A helical minibinder for a putative plasmid replication protein from Mycoplasma

The site on this putative Mycoplasma plasmid replication protein poses a mixed chemical problem. Tyrosines and aliphatic side chains offer surface to bury, but they lie among lysines, histidines and a few acids, so a binder must cover nonpolar patches without stranding polar groups away from water.

The target sequence is: MSWQTSKQKEWCVISYPGESEHLDWKERLSKLPFIVKVATIIHDKDLDKNGNLKKLHRHSILCFEKDVDYTTAKTIIKQIFNIELIQPVYSIKKYYQYFTHSNQPNKFQYNSSKIEHLNGFNITEYR

The starting binder, 89 residues long, is: SEELKKMVLSLVNYMGIFGKIKQNDGVFIAFYDMQETLSDVVREEESPEDALKEQKEIYRKYLSEEDQKEFIKLLREAGEDEIADILES

Computed backbone of the complex, before any changes:
Amino acid sequence: MSWQTSKQKEWCVISYPGESEHLDWKERLSKLPFIVKVATIIHDKDLDKNGNLKKLHRHSILCFEKDVDYTTAKTIIKQIFNIELIQPVYSIKKYYQYFTHSNQPNKFQYNSSKIEHLNGFNITEYR
Amino acid sequence: SEELKKMVLSLVNYMGIFGKIKQNDGVFIAFYDMQETLSDVVREEESPEDALKEQKEIYRKYLSEEDQKEFIKLLREAGEDEIADILES
């Protein structure tokens, strides 16, 4: 139960466009009564261990304005992405590097131009 | 269904242990790779048994021997002895 007692600003989620992800997730994000900064990327070229194409999915980092507990983060992220499974982000810079697979050269390399930044997310603000 | 829910909870606890060990590049990579695996288990596109096999490979590939020992210690302290036994096997 260790990380489920965490209280922090930064959380991540994997969602599935064209399947369970809300079609209007960006509108839902914009309608929150508070600002959540988001960095997000679609992975549509990942391969599984057998060399087959993995299901299309989205990686997202959400940065709240204040520390939130797991239950609050889960409720809000479910409203946006329709996903209950979330995790804390232990290093935004390392997870951001994971978006492109720049630190895993044996995986498909996504161009950083594919990363969307919403509500003023700026990677240079994180150490 | 009840057994699956218990296994999902155990895998969530397993993921939480990564936050308790000293942070480094290998730990970050292992954690985020495992996030994708757990997402597949929750969506019932991968069995918990196959997920644990993948987690063992990721755990051994990215964690130093020192981090592996600390991870096992923390798993057992959290009551996840069955997972710890699998990782050590």

Every structure here is computed, and each effect comes from comparing predicted interfaces, not from measurement. The binder meets the target mainly through its second helix. Each candidate is made from, and compared with, the best design so far, called the incumbent. Substitutions always refer to the binder.

1. The candidate with p.Ile29Pro, p.Asp33Asn and p.Glu36Phe, all in helix 2, is a far poorer predicted binder. Phe36 packs against target Ile14, His57 and His59 but lacks the glutamate's salt bridge to Lys54 and hydrogen bonds to His59 and Tyr98. Asn33 retains only a hydrogen bond to target Lys107, and proline may strain the helix. The blame cannot be divided among them.

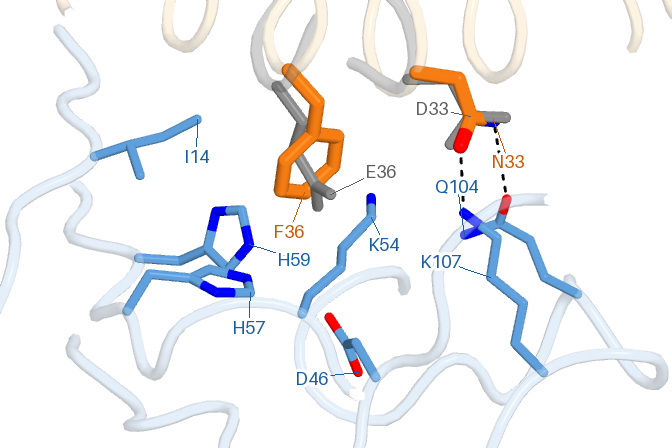
The p.Glu36Phe and p.Asp33Asn substitutions, old side chains gray and new ones orange, with target residues including Lys54, His59 and Lys107 in blue. Here and below, any dashes link polar atoms that lie close in one sampled model; the description keeps to bonds found in a majority of the models.

2. Together, p.Lys20Ile, p.Asp33Lys and p.Leu38Met are predicted to destabilize the complex greatly. Ile20 gains packing on target Tyr90, and Met38 reaches Gln87 as well as Leu85. Lys33, however, puts a positive charge beside target Lys107 where there was a salt bridge, and loses the hydrogen bonds to Tyr98 and Gln104. The charge reversal is the likeliest culprit, though it is not isolated.

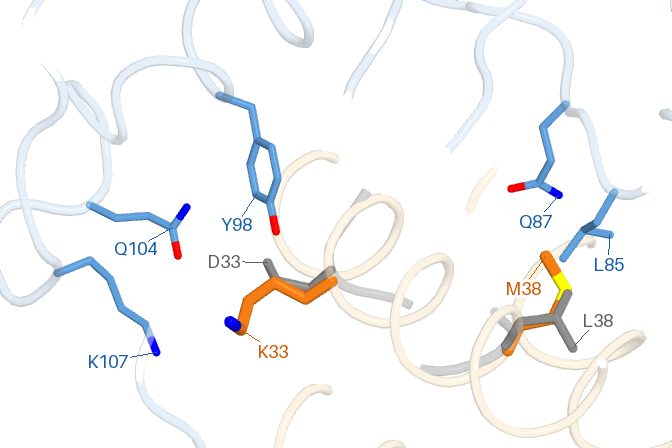
The p.Asp33Lys and p.Leu38Met substitutions with target Leu85, Gln87, Tyr98, Gln104 and Lys107.

3. With p.Tyr32Phe, the design is predicted to bind more tightly. The helix 2 ring still packs against target Tyr95 and Tyr98 and now also meets Lys94. The tyrosine hydroxyl had no hydrogen bond to the target, so removing it may spare the cost of burying a polar group. This candidate becomes the incumbent.

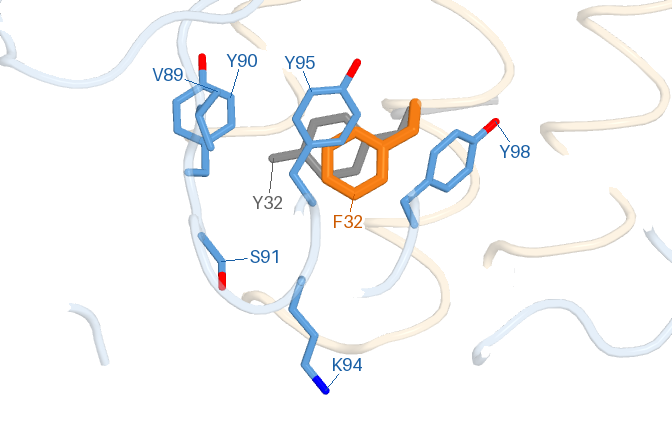
The p.Tyr32Phe substitution with target Lys94, Tyr95 and Tyr98.

4. The substitution p.Glu36Asn is expected to hurt badly. Shorter and uncharged, asparagine only grazes target Ile14, Lys54 and His59, and the salt bridge and hydrogen bonds disappear. Glutamate's reach and charge seem to outweigh any repulsion from nearby target Asp46.

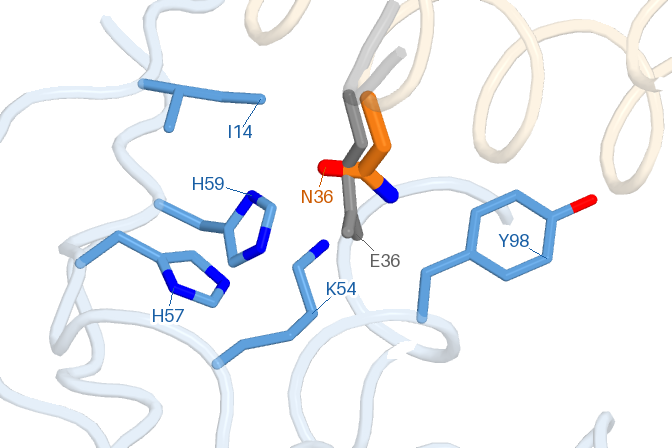
The p.Glu36Asn substitution with target Ile14, Lys54, His59 and Tyr98.

5. At the same position, p.Glu36Ser gives a poorer predicted binder. Serine hydrogen-bonds to target Lys54 but reaches neither His59 nor Tyr98. That remaining link may explain why it costs less than asparagine.

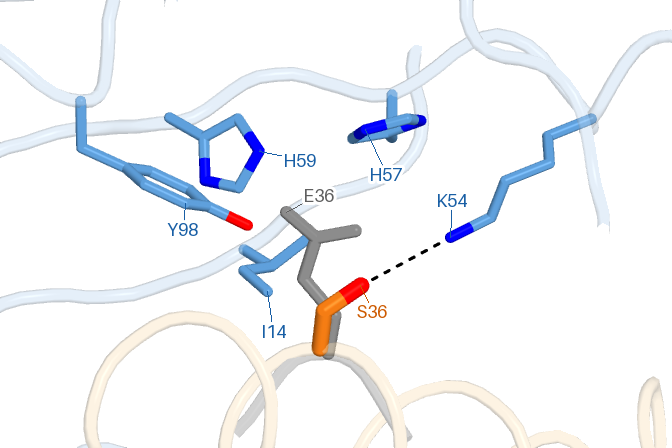
The p.Glu36Ser substitution with target Ile14, Lys54, His59 and Tyr98.

6. Introducing p.Tyr62Asp in helix 3 makes the design more likely to bind, by the model. Tyr62 only brushed target Gln104, and Asp62 has no consistent partner. Elsewhere, helix 1 gains contacts with target Met1 and Trp3, while some packing on Gln87 and Asn103 is lost. The local contacts do not explain the improvement, but the candidate takes over as incumbent.

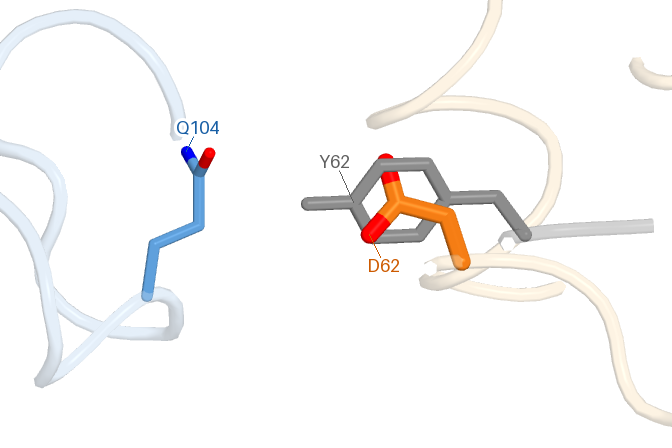
The p.Tyr62Asp substitution with target Gln104.

7. Combining p.Thr37Ile, p.Leu38Met and p.Asp62Tyr is predicted to stabilize the complex. Leu38 packed only on target Leu85, whereas the longer, flexible methionine also covers Trp3 and Gln87. The restored Tyr62 now hydrogen-bonds to target Gln104, and binder Asn13 shifts its hydrogen bonds to target Ser2. Ile37 has no stable target contact, though it may favor the helix more than threonine does. No substitution can be credited alone, and all three pass into the new incumbent.

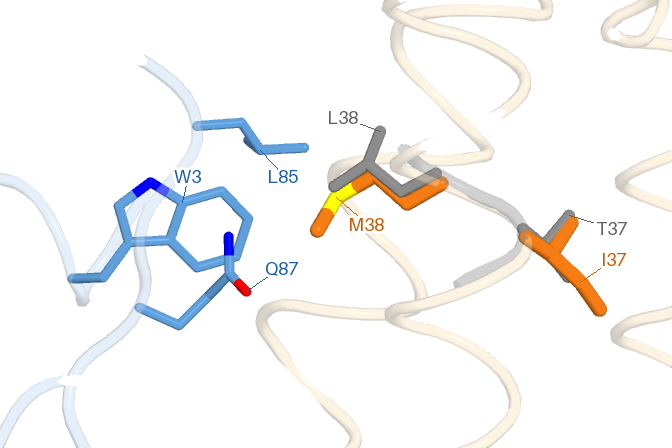
The p.Leu38Met and p.Thr37Ile substitutions with target Trp3, Leu85 and Gln87.

8. Predicted binding is essentially unchanged by p.Ser10Gln in helix 1. Serine scarcely met target Met1 and glutamine finds no lasting partner, so little seems at stake here. The incumbent stays.

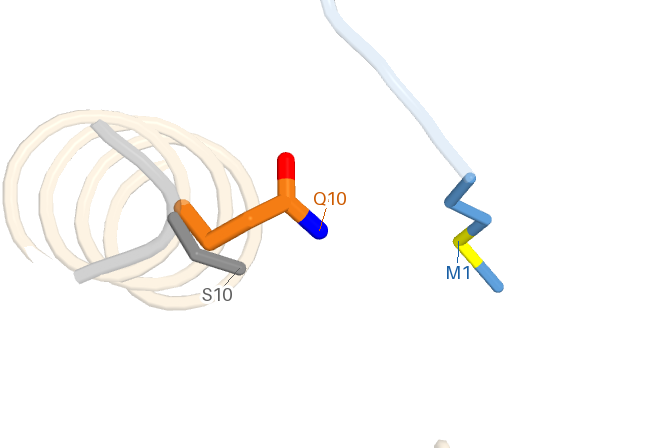
The p.Ser10Gln substitution with target Met1.

9. A candidate carrying p.Ile29Asp, p.Phe32Tyr and p.Arg43Glu is predicted to bind much more weakly. Asp29 gives up the packing on target Asn103 and Gln104. Glu43 still lies against target Tyr16 but loses arginine's hydrogen bond to it and the salt bridge to Glu19. Tyr32 finds a hydrogen bond to the backbone of target Ser91, while binder Glu36 trades His59 for His57. Several of these changes could contribute.

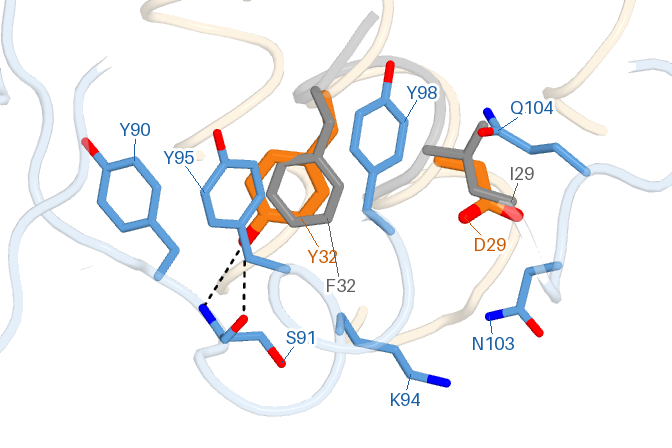
The p.Phe32Tyr and p.Ile29Asp substitutions with target Ser91, Tyr95, Tyr98, Asn103 and Gln104.

10. The substitution p.Asn13Trp in helix 1 is expected neither to help nor to hurt. Tryptophan packs along target Met1, Ser2 and Trp3 and keeps the hydrogen bond to the Ser2 backbone, but not the one to its side chain. Binder Ile17 and Met38 each lose a contact nearby, so gains and losses may cancel. It is not carried forward.

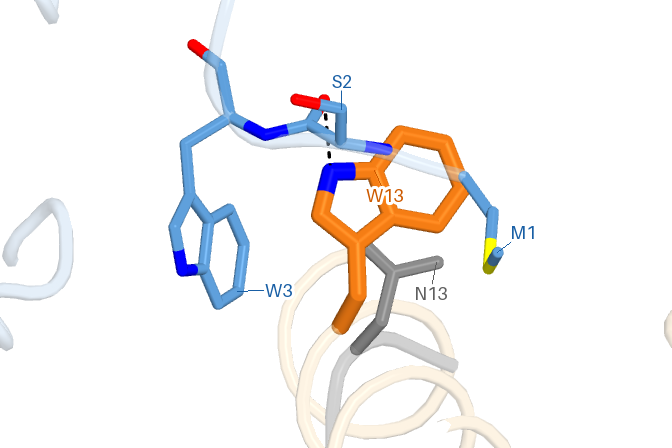
The p.Asn13Trp substitution with target Met1, Ser2 and Trp3.

11. With p.Glu36Thr, the design is far less likely to bind, by the model. Threonine only skims target Ile14, Lys54, His59 and Tyr98. Like asparagine and serine, it apparently lacks the length and charge to link these residues.

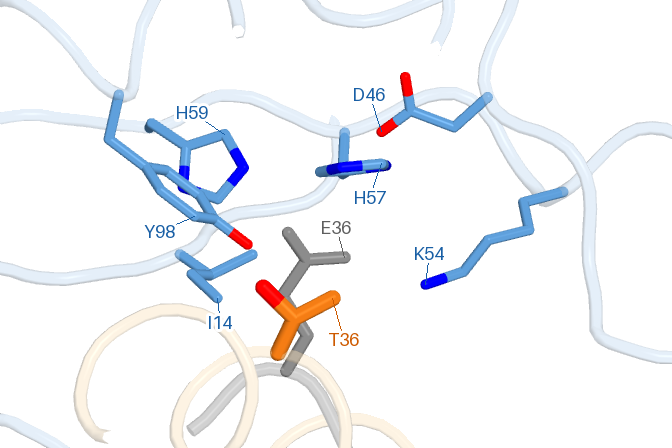
The p.Glu36Thr substitution with target Ile14, Lys54, His59 and Tyr98.

12. The set p.Leu9Ile, p.Asp25Gln and p.Phe32Met yields a much poorer predicted binder. Ile9 in helix 1 loses target Met1. In helix 2, Gln25 forfeits the salt bridge to target Lys94 and the hydrogen bond to Asn103, and Met32 keeps Tyr95 and Tyr98 but not Lys94. The binder also shifts on the target. Losing hold of Lys94 is a plausible cause, though the effects cannot be separated.

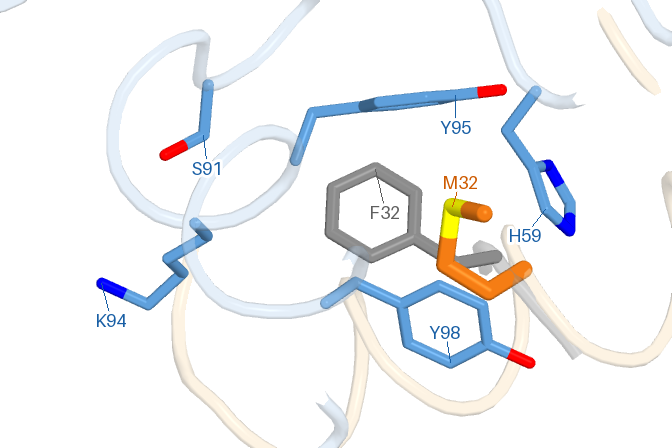
The p.Phe32Met substitution with target Lys94, Tyr95 and Tyr98.

13. In helix 3, p.Glu54Asp is predicted to destabilize the complex severely. Yet aspartate forms a salt bridge with target Lys49, which glutamate hardly reached. Binder Asn13 and Ile17 meanwhile lose contacts with the target's N-terminus. Aspartate's lower helix propensity might play a part, but the contacts do not clearly account for so large a drop.

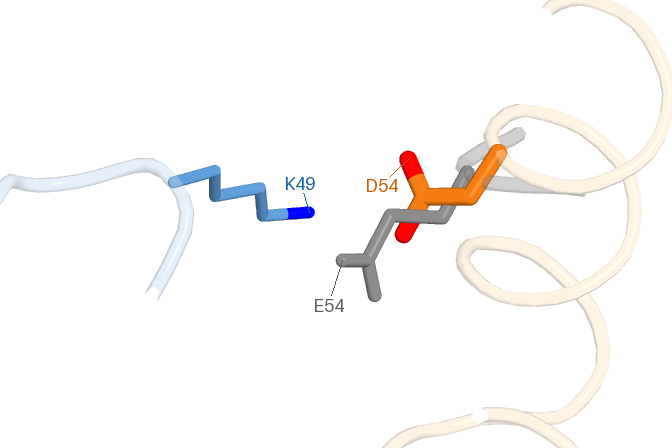
The p.Glu54Asp substitution with target Lys49.

14. The p.Asp33Val candidate is predicted to bind far more weakly. Valine can neither pair with target Lys107 nor hydrogen-bond to Tyr98 and Gln104, and it only brushes the last of these. Helix 1 contacts also rearrange. This single substitution supports the suspicion from candidates 1 and 2 that the carboxylate matters.

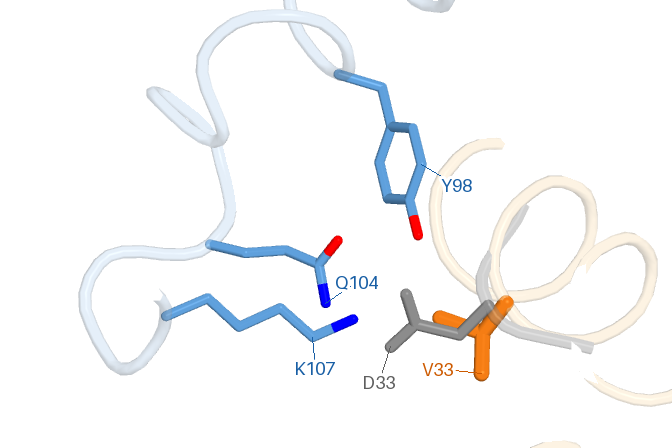
The p.Asp33Val substitution with target Tyr98, Gln104 and Lys107.

15. Placing p.Gln23Tyr in the loop before helix 2 leaves predicted binding about the same. Glutamine merely grazed target Tyr90, while tyrosine hydrogen-bonds to Ser91 and packs on Ser91 and Lys94. Why the added contacts bring no gain is unclear, and the incumbent is kept.

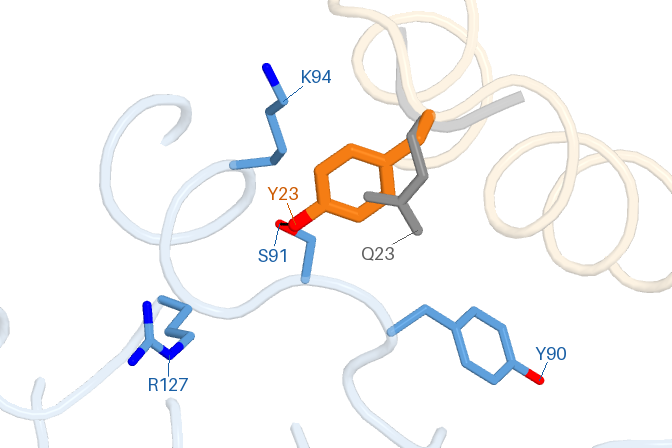
The p.Gln23Tyr substitution with target Tyr90, Ser91 and Lys94.

16. Taken together, p.Gly16Gln, p.Phe32Tyr and p.Gln35Met are expected to hurt. Gln16 in helix 1 adds packing on target Trp3, Pro88 and Tyr90 and a hydrogen bond to Gln87. Met35 in helix 2 extends from target Gln87 to Cys12, Ile14 and Tyr95. However, binder Phe28 loses target Tyr90, and Asn13 loses its hydrogen bonds to Ser2. Tyr32 packs as phenylalanine did but restores the hydroxyl disfavored in candidate 3, so the other two substitutions cannot be judged individually.

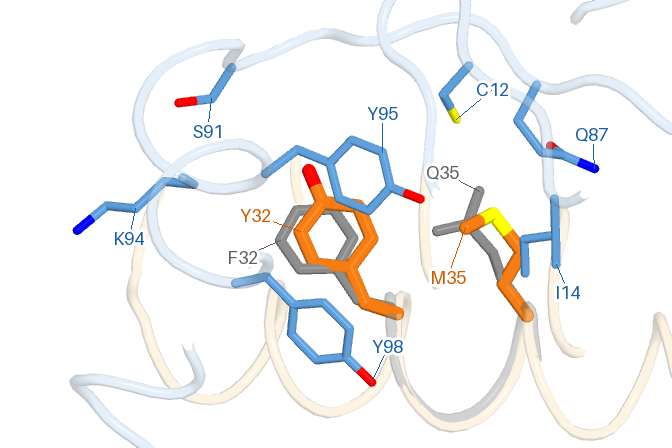
The p.Phe32Tyr and p.Gln35Met substitutions with target Cys12, Ile14, Gln87, Tyr95 and Tyr98.

The best design overall is candidate 7, a far better predicted binder than the start, with a confidently modelled interface. It differs from the start by p.Tyr32Phe, p.Thr37Ile and p.Leu38Met, since position 62 has returned to tyrosine.

Its sequence is: SEELKKMVLSLVNYMGIFGKIKQNDGVFIAFFDMQEIMSDVVREEESPEDALKEQKEIYRKYLSEEDQKEFIKLLREAGEDEIADILES

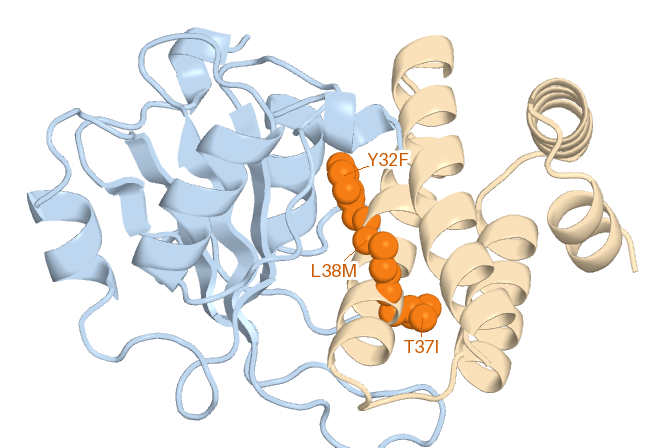
The whole final complex, with the target pale blue, the binder pale orange and the side chains that differ from the start as orange spheres.

The predictions favor a binder whose second helix sets acids beside nonpolar side chains. The clearest preferences are for Glu36, long enough to join target Lys54, His59 and Tyr98, for Asp33 against target Tyr98, Gln104 and Lys107, and for phenylalanine over tyrosine at position 32, against target Lys94, Tyr95 and Tyr98.

With less certainty, because they changed only in combination, the predictions favor Met38 across target Trp3, Leu85 and Gln87, Ile29 on Asn103 and Gln104, Asp25 paired with Lys94, and Arg43 facing Tyr16 and Glu19. Binder Phe28 and Phe31 cover target Tyr90 but are untested, while positions 10, 13 and 23 tolerate the replacements tried.

The predictions argue against removing the acid at 33 or 36, shortening binder Glu54 to aspartate, and assuming that an extra contact will by itself improve a design.